# A minibinder against elongation factor P

Target, elongation factor P: MPELRPGMAIKYEGDIYLIIDFQHIHMGRGGATTRTKMKNLRTGQVKEVSLRDSDVIEEVRIDRRPAHFSYVEGEFYHFLDSETYEDIIFTKEQIEDFLGYLKEAQEVTVLYAENSPITLELPTYVVLEVVETDPGLKGDTASGGSKPAKLETGIVVQVPLFIKIGDKIKVDTRNGKYIERVI

Starting binder: DEEEIFIYYFRKFLRRFKKLIKNYKRKLEEEGEEAYYIYNPRNLFENFLDLFEIFLEEYEEALEEER

Co-folded model of the target and the binder:
């Protein structure tokens, strides 16, 4: 078993995983066990697995390429590599979790493993325009001083009451939450 | 000034578009008709529009920073 480290990618049971965190434990009979938190790069699913030296694990090199979202054709989402202008295609199903953050021309990073594009990484935040929200009148204090806002990509985010239609806001792509208004 | 910023970003767009066209020609030469399913005139136009939109965004952002 290779030496694990955060940010490393491994091939395990036929899938490619990104190592998030790990802890060496269980030093008894049978040797050390490593409790590993890892993300399936194809599905986005996070799981915890106890790995032993006897487990079949292979380090995989991940190449990262700058790209941006170009256009949609049916169920196909087309991205352009920012340096080579290669066309990179994902199905809606492959990138479903990212769709709420993808406006036209949105910069992304495409992750390649074994010379094939496997998924996307979004910037830490994206800037999106509010297309629908309530006026934010004082009667809304029961909601804790926030209100829902529908953004140009179709997602709904809780925002401060001063946010209005047409405002551009920063949204954290890791948790889907409002960060701040863009002036 | 405004015209200098426009020309800078428009030239940047032109360089990107030339690279896009170069890659289309390369793919068609290397892969023949199979590449045409992706590298065709309709998709080229979609990618042109995408690059032009990026130019407009970059230009508009640069104007706001100048103020």
């Amino acid at each position: 078993m290779p030496e694990l480290r955060p940010g490393m990618a491994i091939k395990y049971e036929g899938d490619i995983y990104l190592i998030i965190d790990f802890q060496h434990i269980h030093m008894g009979r049978g040797g050390a066990t490593t409790r590993t938190k890892m993300k399936n790069l194809r599905t986005g699913q996070v799981k915890e697995v106890s790995l032993r030296d006897s487990d079949v694990i292979e380090e995989v090199r991940i190449d990262r390429r700058p790209a941006h979202f170009s256009y949609v054709e049916g169920e196909f989402y087309h991205f352009l590599d920012s340096e080579t202008y290669e066309d990179i295609i994902f199905t809606k199903e492959q990138i479903e979790d990212f769709l709420g953050y993808l406006k036209e021309a949105q910069e992304v990073t495409v992750l390649y493993a074994e010379n094939s594009p496997i998924t996307l990484e979004l910037p830490t935040y994206v800037v999106l325009e509010v297309v629908e929200t309530d006026p934010g009148l004082k009667g809304d204090t029961a909601s804790g001083g926030s209100k829902p806002a529908k953004l140009e990509t179709g997602i709904v985010v809780q925002v401060p009451l001063f946010i209005k239609i047409g405002d551009k806001i920063k949204v954290d792509t890791r948790n889907g939450k409002y960060i701040e208004r863009v002036i | 000034d405004e015209e200098e910023i426009f020309i800078y970003y428009f030239r940047k767009f032109l360089r990107r578009f030339k690279k896009l066209i170069k890659n289309y020609k390369r793919k068609l030469e290397e892969e023949g008709e199979e590449a045409y399913y992706i590298y065709n005139p309709r998709n080229l136009f979609e990618n042109f529009l995408d690059l032009f939109e990026i130019f407009l965004e970059e230009y508009e952002e640069a104007l706001e920073e100048e103020r």

The site lay mainly on strands of the target. Helix 1 of the 67-residue binder met target Y85 and E86, the loop after it crossed target D87 and I89, and helix 2 ran along target H68, S70, Y71, E73, L80 and A105. All structures and outcomes described here came from a structural model and are plausible predictions that were not checked by experiment.

## The loop and its flanking helices

The first mutant combined I to L at position 38 with D to Q at position 50. Binder I38, in the loop, had rested on target D87 and I89, while D50, on helix 2, had hydrogen-bonded to target H68 and S70. In the model, this looked like a far worse binder than the starting design. No reliable pose emerged, and the two substitutions could not be judged separately.

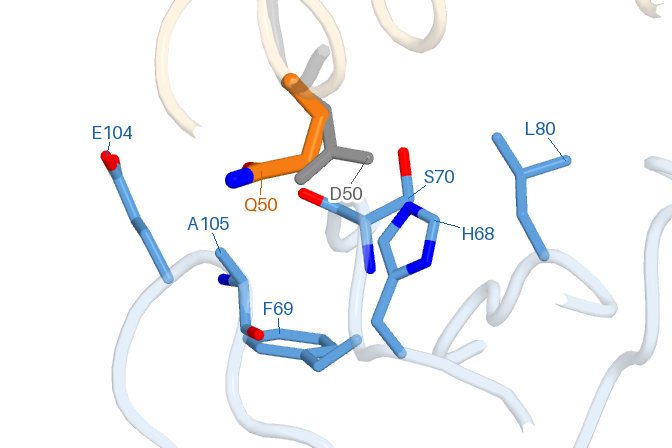
D to Q at binder position 50, with the old side chain in gray, the new one in orange, and target residues including H68, S70 and A105 in blue. In every panel, a dashed line is a polar contact in that particular model; the description keeps to bonds found in a majority of the models.

K to Q at position 19 replaced a helix 1 lysine that lay against target Y85. Predicted recognition of the target was far poorer. The binder could not be placed with confidence. Lysine's long chain may have suited the aromatic ring, and its positive charge the acidic target residues nearby.

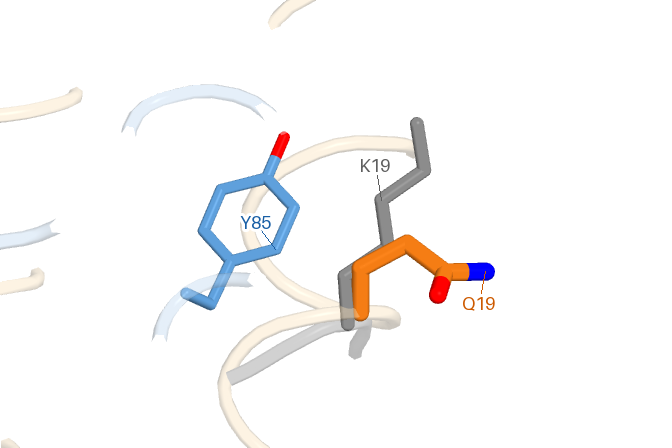
K to Q at binder position 19, beside target Y85.

Another mutant paired K to A at position 25 with I to P at position 38. Binder K25, on helix 1, had no lasting target contact, whereas I38 touched target D87 and I89. Binding was expected to increase relative to the starting design, and this mutant became the working design. A25 stayed off the interface and P38 kept both contacts, while neighboring binder Y37 gained a hydrogen bond to target E73 and packing against E73 and I89. Proline may have stiffened the loop and positioned Y37, although neither substitution was tested alone.

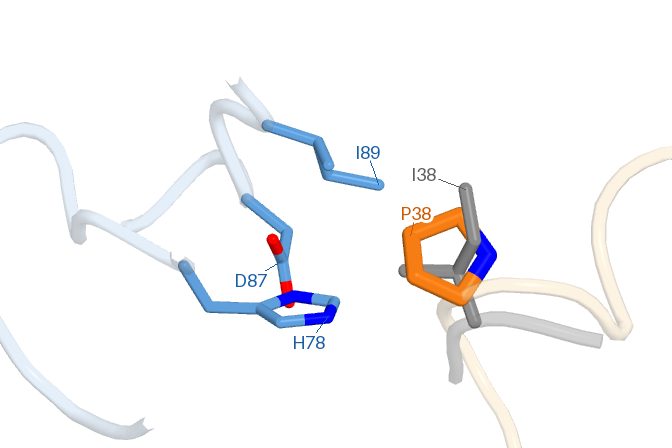
I to P at binder position 38, with target H78, D87 and I89.

## Polar contacts across the strands

N to Q at position 23 came with D to H at position 50. Binder N23, on helix 1, had hydrogen-bonded to the backbone of target Y85 and touched Y85 and E86; binder D50 had bonded to target H68 and S70. Following these substitutions, the binder was predicted to bind far less tightly than the working design. Its pose was uncertain. The longer amide may have overshot the backbone, or the histidine ring may have fitted poorly.

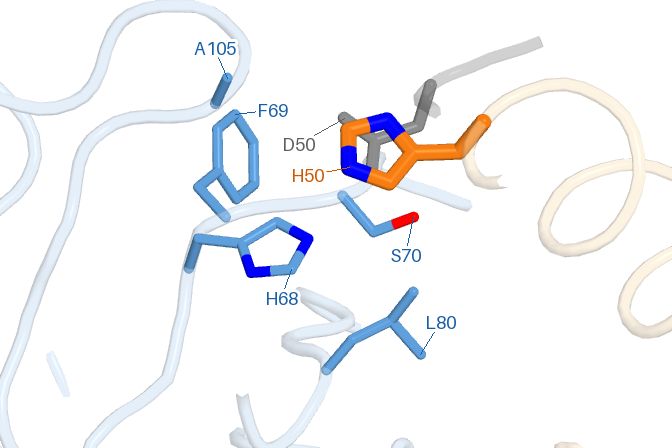
D to H at binder position 50, near target H68, S70 and A105.

On helix 2, N to D at position 43 was combined with I to D at position 54. Binder N43 had hydrogen-bonded to target Y71, and I54 had leaned on target H68 and A105. The modelled mutant looked like a much worse binder than the working design and had no dependable pose. Two added carboxylates may have been unwelcome on an already acidic target face, particularly where one replaced a hydrophobic contact.

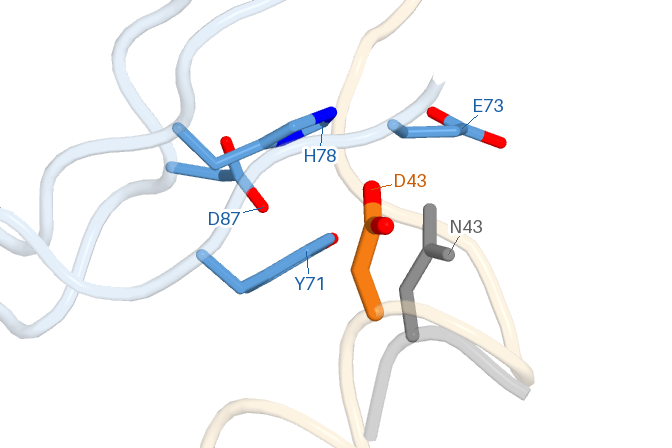
N to D at binder position 43, laid onto the earlier design's pose, with target Y71, E73, H78 and D87.

Y to N at position 37 was tried with N to M at position 43. Binder Y37 had hydrogen-bonded to target E73 and H78 and packed against E73 and I89, while binder N43 engaged target Y71. Computed recognition was far poorer, and no clear binding arrangement emerged. Losing either the ring at 37 or the amide at 43 could have been responsible.

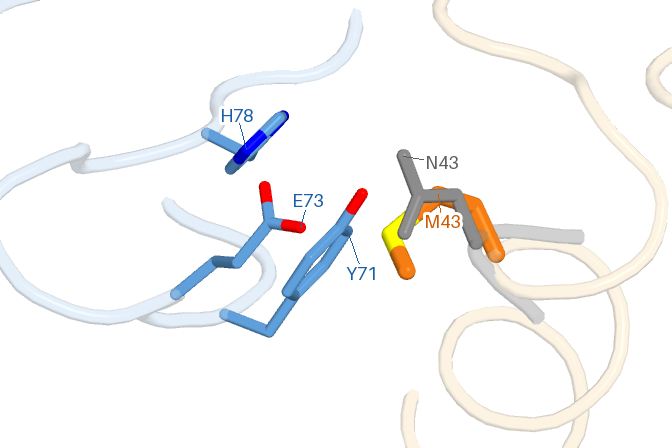
N to M at binder position 43, laid onto the earlier design's pose, with target Y71, E73 and H78.

## Along the target strand from Y85 to I89

On helix 1, R to K at position 16 accompanied L to M at position 20. Both old residues had touched target Y85, and L20 also reached target L80. Binding was expected to stay about level with the working design, which was kept. K16 and M20 still met Y85, though M20 missed L80. Elsewhere, binder N43 and N47 gained hydrogen bonds to target D87, and binder Y37 lost hold of target E73. These conservative substitutions apparently preserved enough of the packing around Y85.

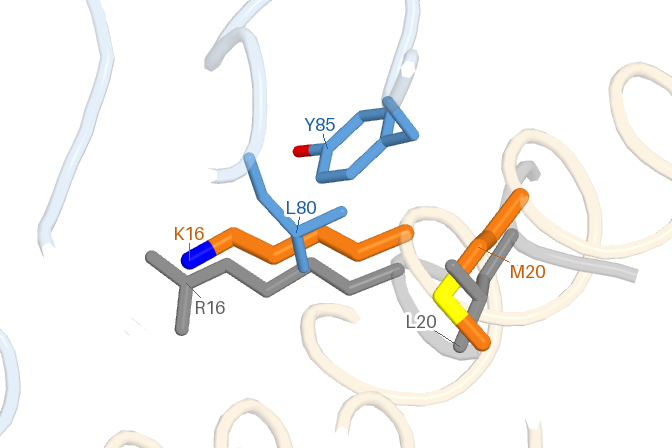
R to K at binder position 16 and L to M at position 20, with target L80 and Y85.

Y to N at position 37 was then made alone, replacing the tyrosine that reached target E73, H78 and I89. With this substitution, the binder was predicted to hold the target far less tightly. There was no trustworthy pose; asparagine was probably too short to span those partners. This substitution could therefore have accounted for the earlier paired result, leaving the effect of methionine at 43 unknown.

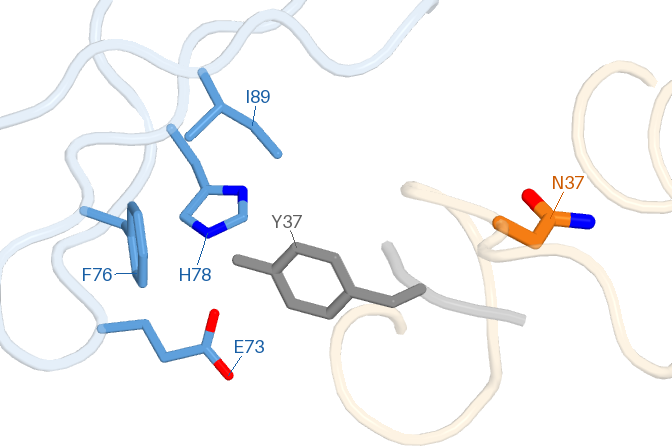
Y to N at binder position 37, laid onto the earlier design's pose, with target E73, F76, H78 and I89.

K to A at position 27 changed a helix 1 lysine that lay against target E86 and formed a salt bridge with it. In the prediction, this looked like a far worse binder than the working design. The model found no convincing placement, plausibly because alanine offered neither the charge nor the reach to engage E86.

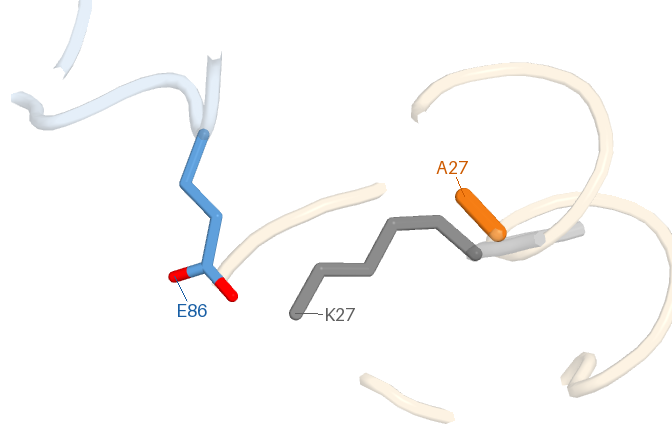
K to A at binder position 27, laid onto the earlier design's pose, beside target E86.

Y to M at position 39 was paired with E to D at position 46. Binder Y39, in the loop, had covered target D87 and hydrogen-bonded to its backbone; E46, on helix 2, had rested on target Y71. Modelled recognition was much poorer, with the pose unresolved. Methionine lacks tyrosine's ring and hydroxyl, and aspartate is shorter than glutamate, so either contact might have suffered.

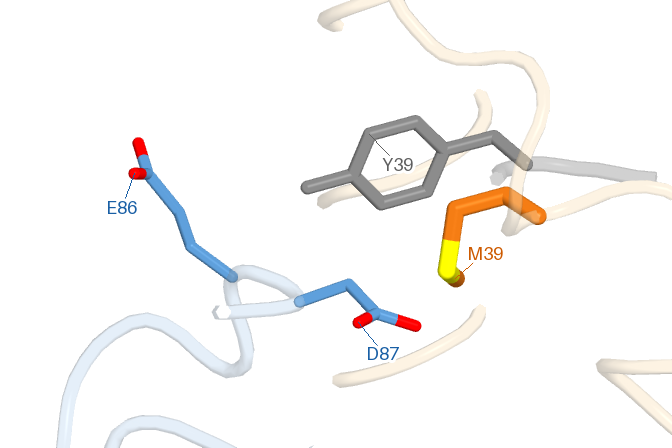
Y to M at binder position 39, laid onto the earlier design's pose, with target E86 and D87.

## Along the target strand from H68 to E73

D to V at position 50 replaced the aspartate that hydrogen-bonded to target H68 and S70. Binding was expected to increase, and the mutant became the working design, now carrying A25, P38 and V50. Valine nestled against target H68, S70 and A105. Binder R42 gained contact with target Y71 and a hydrogen bond to the V72 backbone, and binder N43 bonded to target D87, though some packing elsewhere was lost. A compact nonpolar side chain probably filled this spot without the cost of stripping water from a charge. The larger, polar glutamine and histidine had been tried only in pairs, but their results fitted that reading.

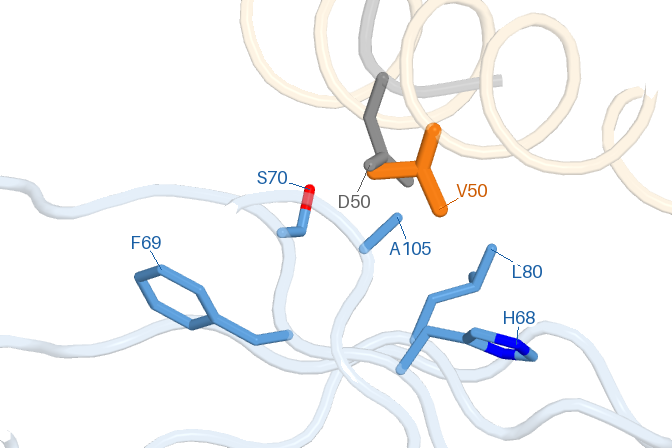
D to V at binder position 50, with target H68, F69, S70, L80 and A105.

E to Q at position 46 neutralized the glutamate lying on target Y71. Following this substitution, the binder was predicted to bind less tightly than the working design. Q46 still touched Y71, but binder R42 left that ring and formed a salt bridge with target E73, against which binder Y37 no longer packed. E46 may have helped to orient R42, one helical turn away.

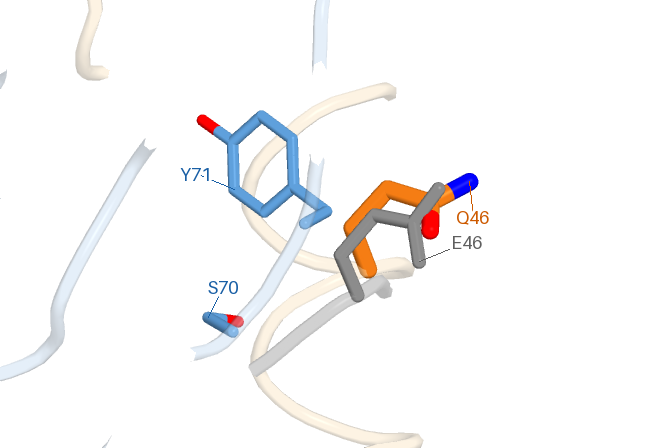
E to Q at binder position 46, beside target S70 and Y71.

Y to Q at position 37 exchanged the loop tyrosine, which in this working design hydrogen-bonded to target E73 and lay against E73 and I89. The computed mutant looked like a worse binder. Q37 made no persistent contact with the target. As with asparagine, an amide seemed unable to replace the ring's reach and broad surface.

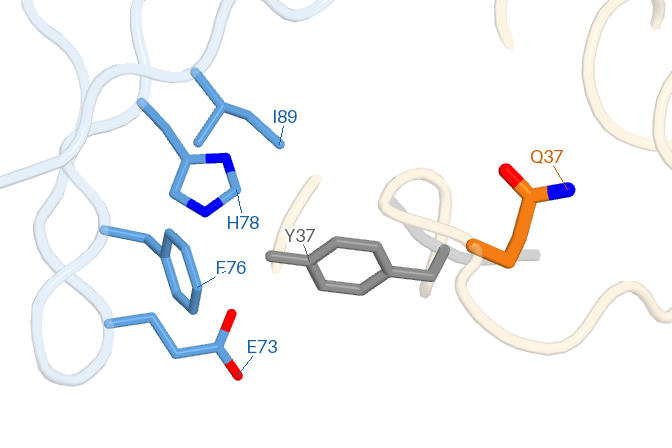
Y to Q at binder position 37, with target E73, F76, H78 and I89.

## Around the target's acidic residues

R to L at position 26 came with R to K at position 42. Binder R26, on helix 1, had formed a salt bridge with target E86; R42, on helix 2, had met target Y71 and the V72 backbone. Predicted recognition was poorer. L26 had no stable target partner, and K42 paired with target E73 instead of keeping arginine's contacts. The new salt bridge apparently did not repay the losses, although the cost of each substitution was not isolated.

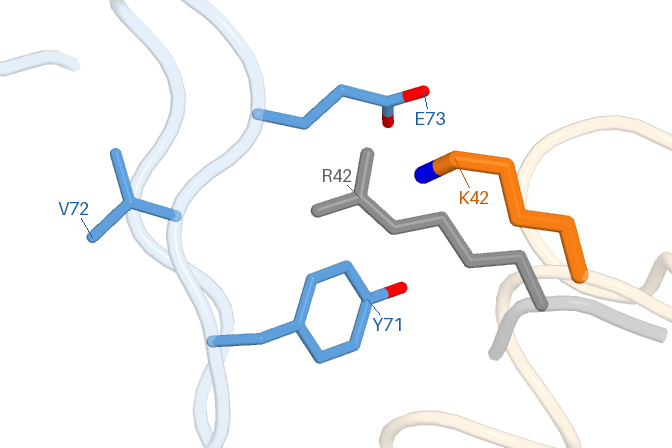
R to K at binder position 42, with target Y71, V72 and E73.

N to D at position 23 altered the asparagine that touched target Y85 and hydrogen-bonded to its backbone. Binding was expected to decrease relative to the working design. D23 only grazed target T84 and Y85, binder R16 left Y85, and binder R26 lost its salt bridge to target E86. The likely causes were the missing side-chain hydrogen-bond donor and a new negative charge near E86.

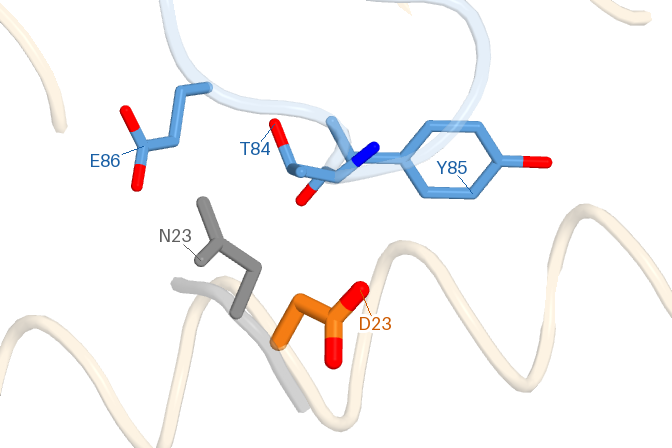
N to D at binder position 23, with target T84, Y85 and E86.

N to E at position 43 was combined with E to R at position 46. Both old residues had contacted target Y71, with N43 hydrogen-bonding to it and to target D87. After these substitutions, the binder was predicted to bind far less tightly, and its position on the target was uncertain. Glutamate may have repelled D87, while the added arginine may have disturbed binder R42.

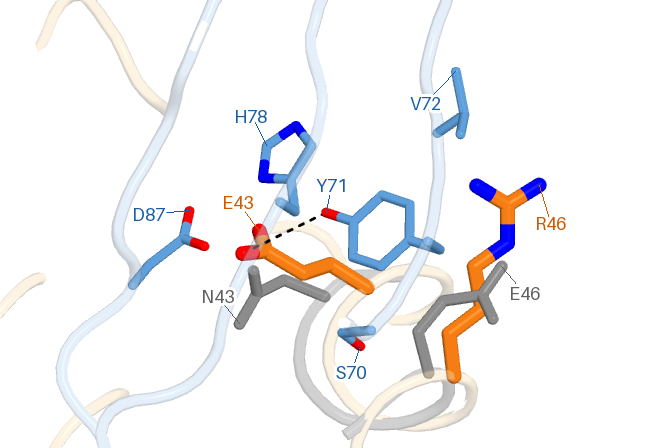
N to E at binder position 43 and E to R at position 46, near target Y71, H78 and D87.

Y to H at position 39 accompanied N to W at position 43. Binder Y39 had bonded to the backbone of target D87, and N43 had bridged target Y71 and D87. In the model, this looked like a far worse binder than the working design. H39 kept no consistent contact, while W43 lay against target L80 and D87 and bonded to D87, but missed Y71. Binder Y37 also lost target E73. A smaller ring at 39, added bulk at 43, or both may have unseated the loop.

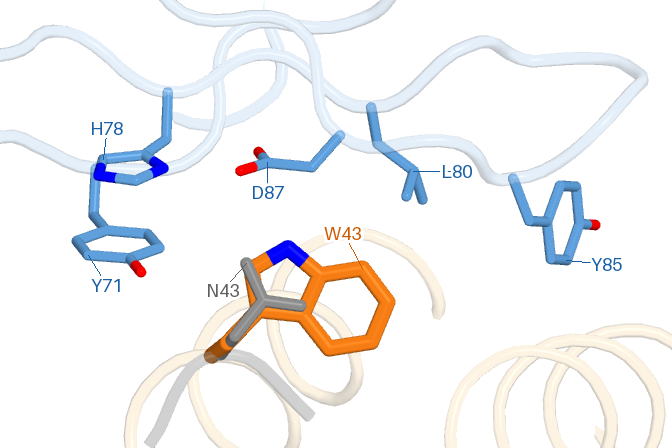
N to W at binder position 43, with target Y71, H78, L80, Y85 and D87.

## The whole interface

The best design overall carried K to A at position 25, I to P at position 38 and D to V at position 50. It was predicted to bind far better than the starting design, and its interface was modelled with confidence.

Final binder: DEEEIFIYYFRKFLRRFKKLIKNYARKLEEEGEEAYYPYNPRNLFENFLVLFEIFLEEYEEALEEER

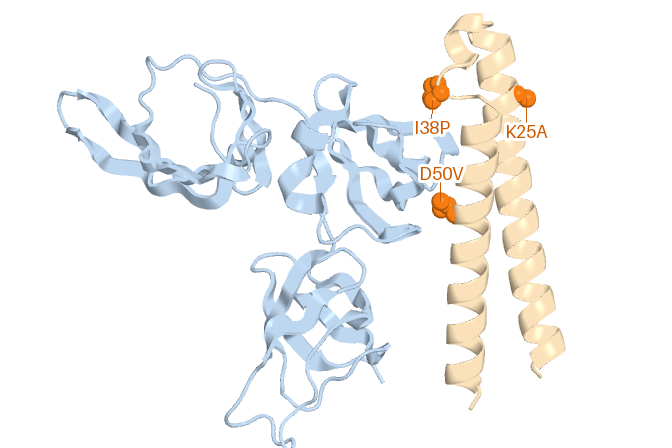
The final complex, with the target in pale blue, the binder in pale orange and the side chains that differ from the start as orange spheres.

On helix 1, the predictions favored long side chains around target Y85, notably lysine at 19, with asparagine at 23 for the backbone hydrogen bond. Lysine at 16 and methionine at 20 were tolerated together. Target E86 was best met by positive charges at binder positions 26 and 27, with the clearer evidence at 27.

In the loop, they favored tyrosine at 37 against target E73 and I89 and, on evidence from paired substitutions only, proline at 38 and tyrosine at 39 over target D87. On helix 2, they favored compact, nonpolar valine at 50 against target H68, S70 and A105, and glutamate at 46 on target Y71. Binder R42, N43 and hydrophobic I54 also seemed worth keeping, though none was changed alone.

The predictions argued against trading the ring at 37 for an amide, removing the lysines at 19 and 27, or adding negative charge opposite target E86 and, less certainly, D87.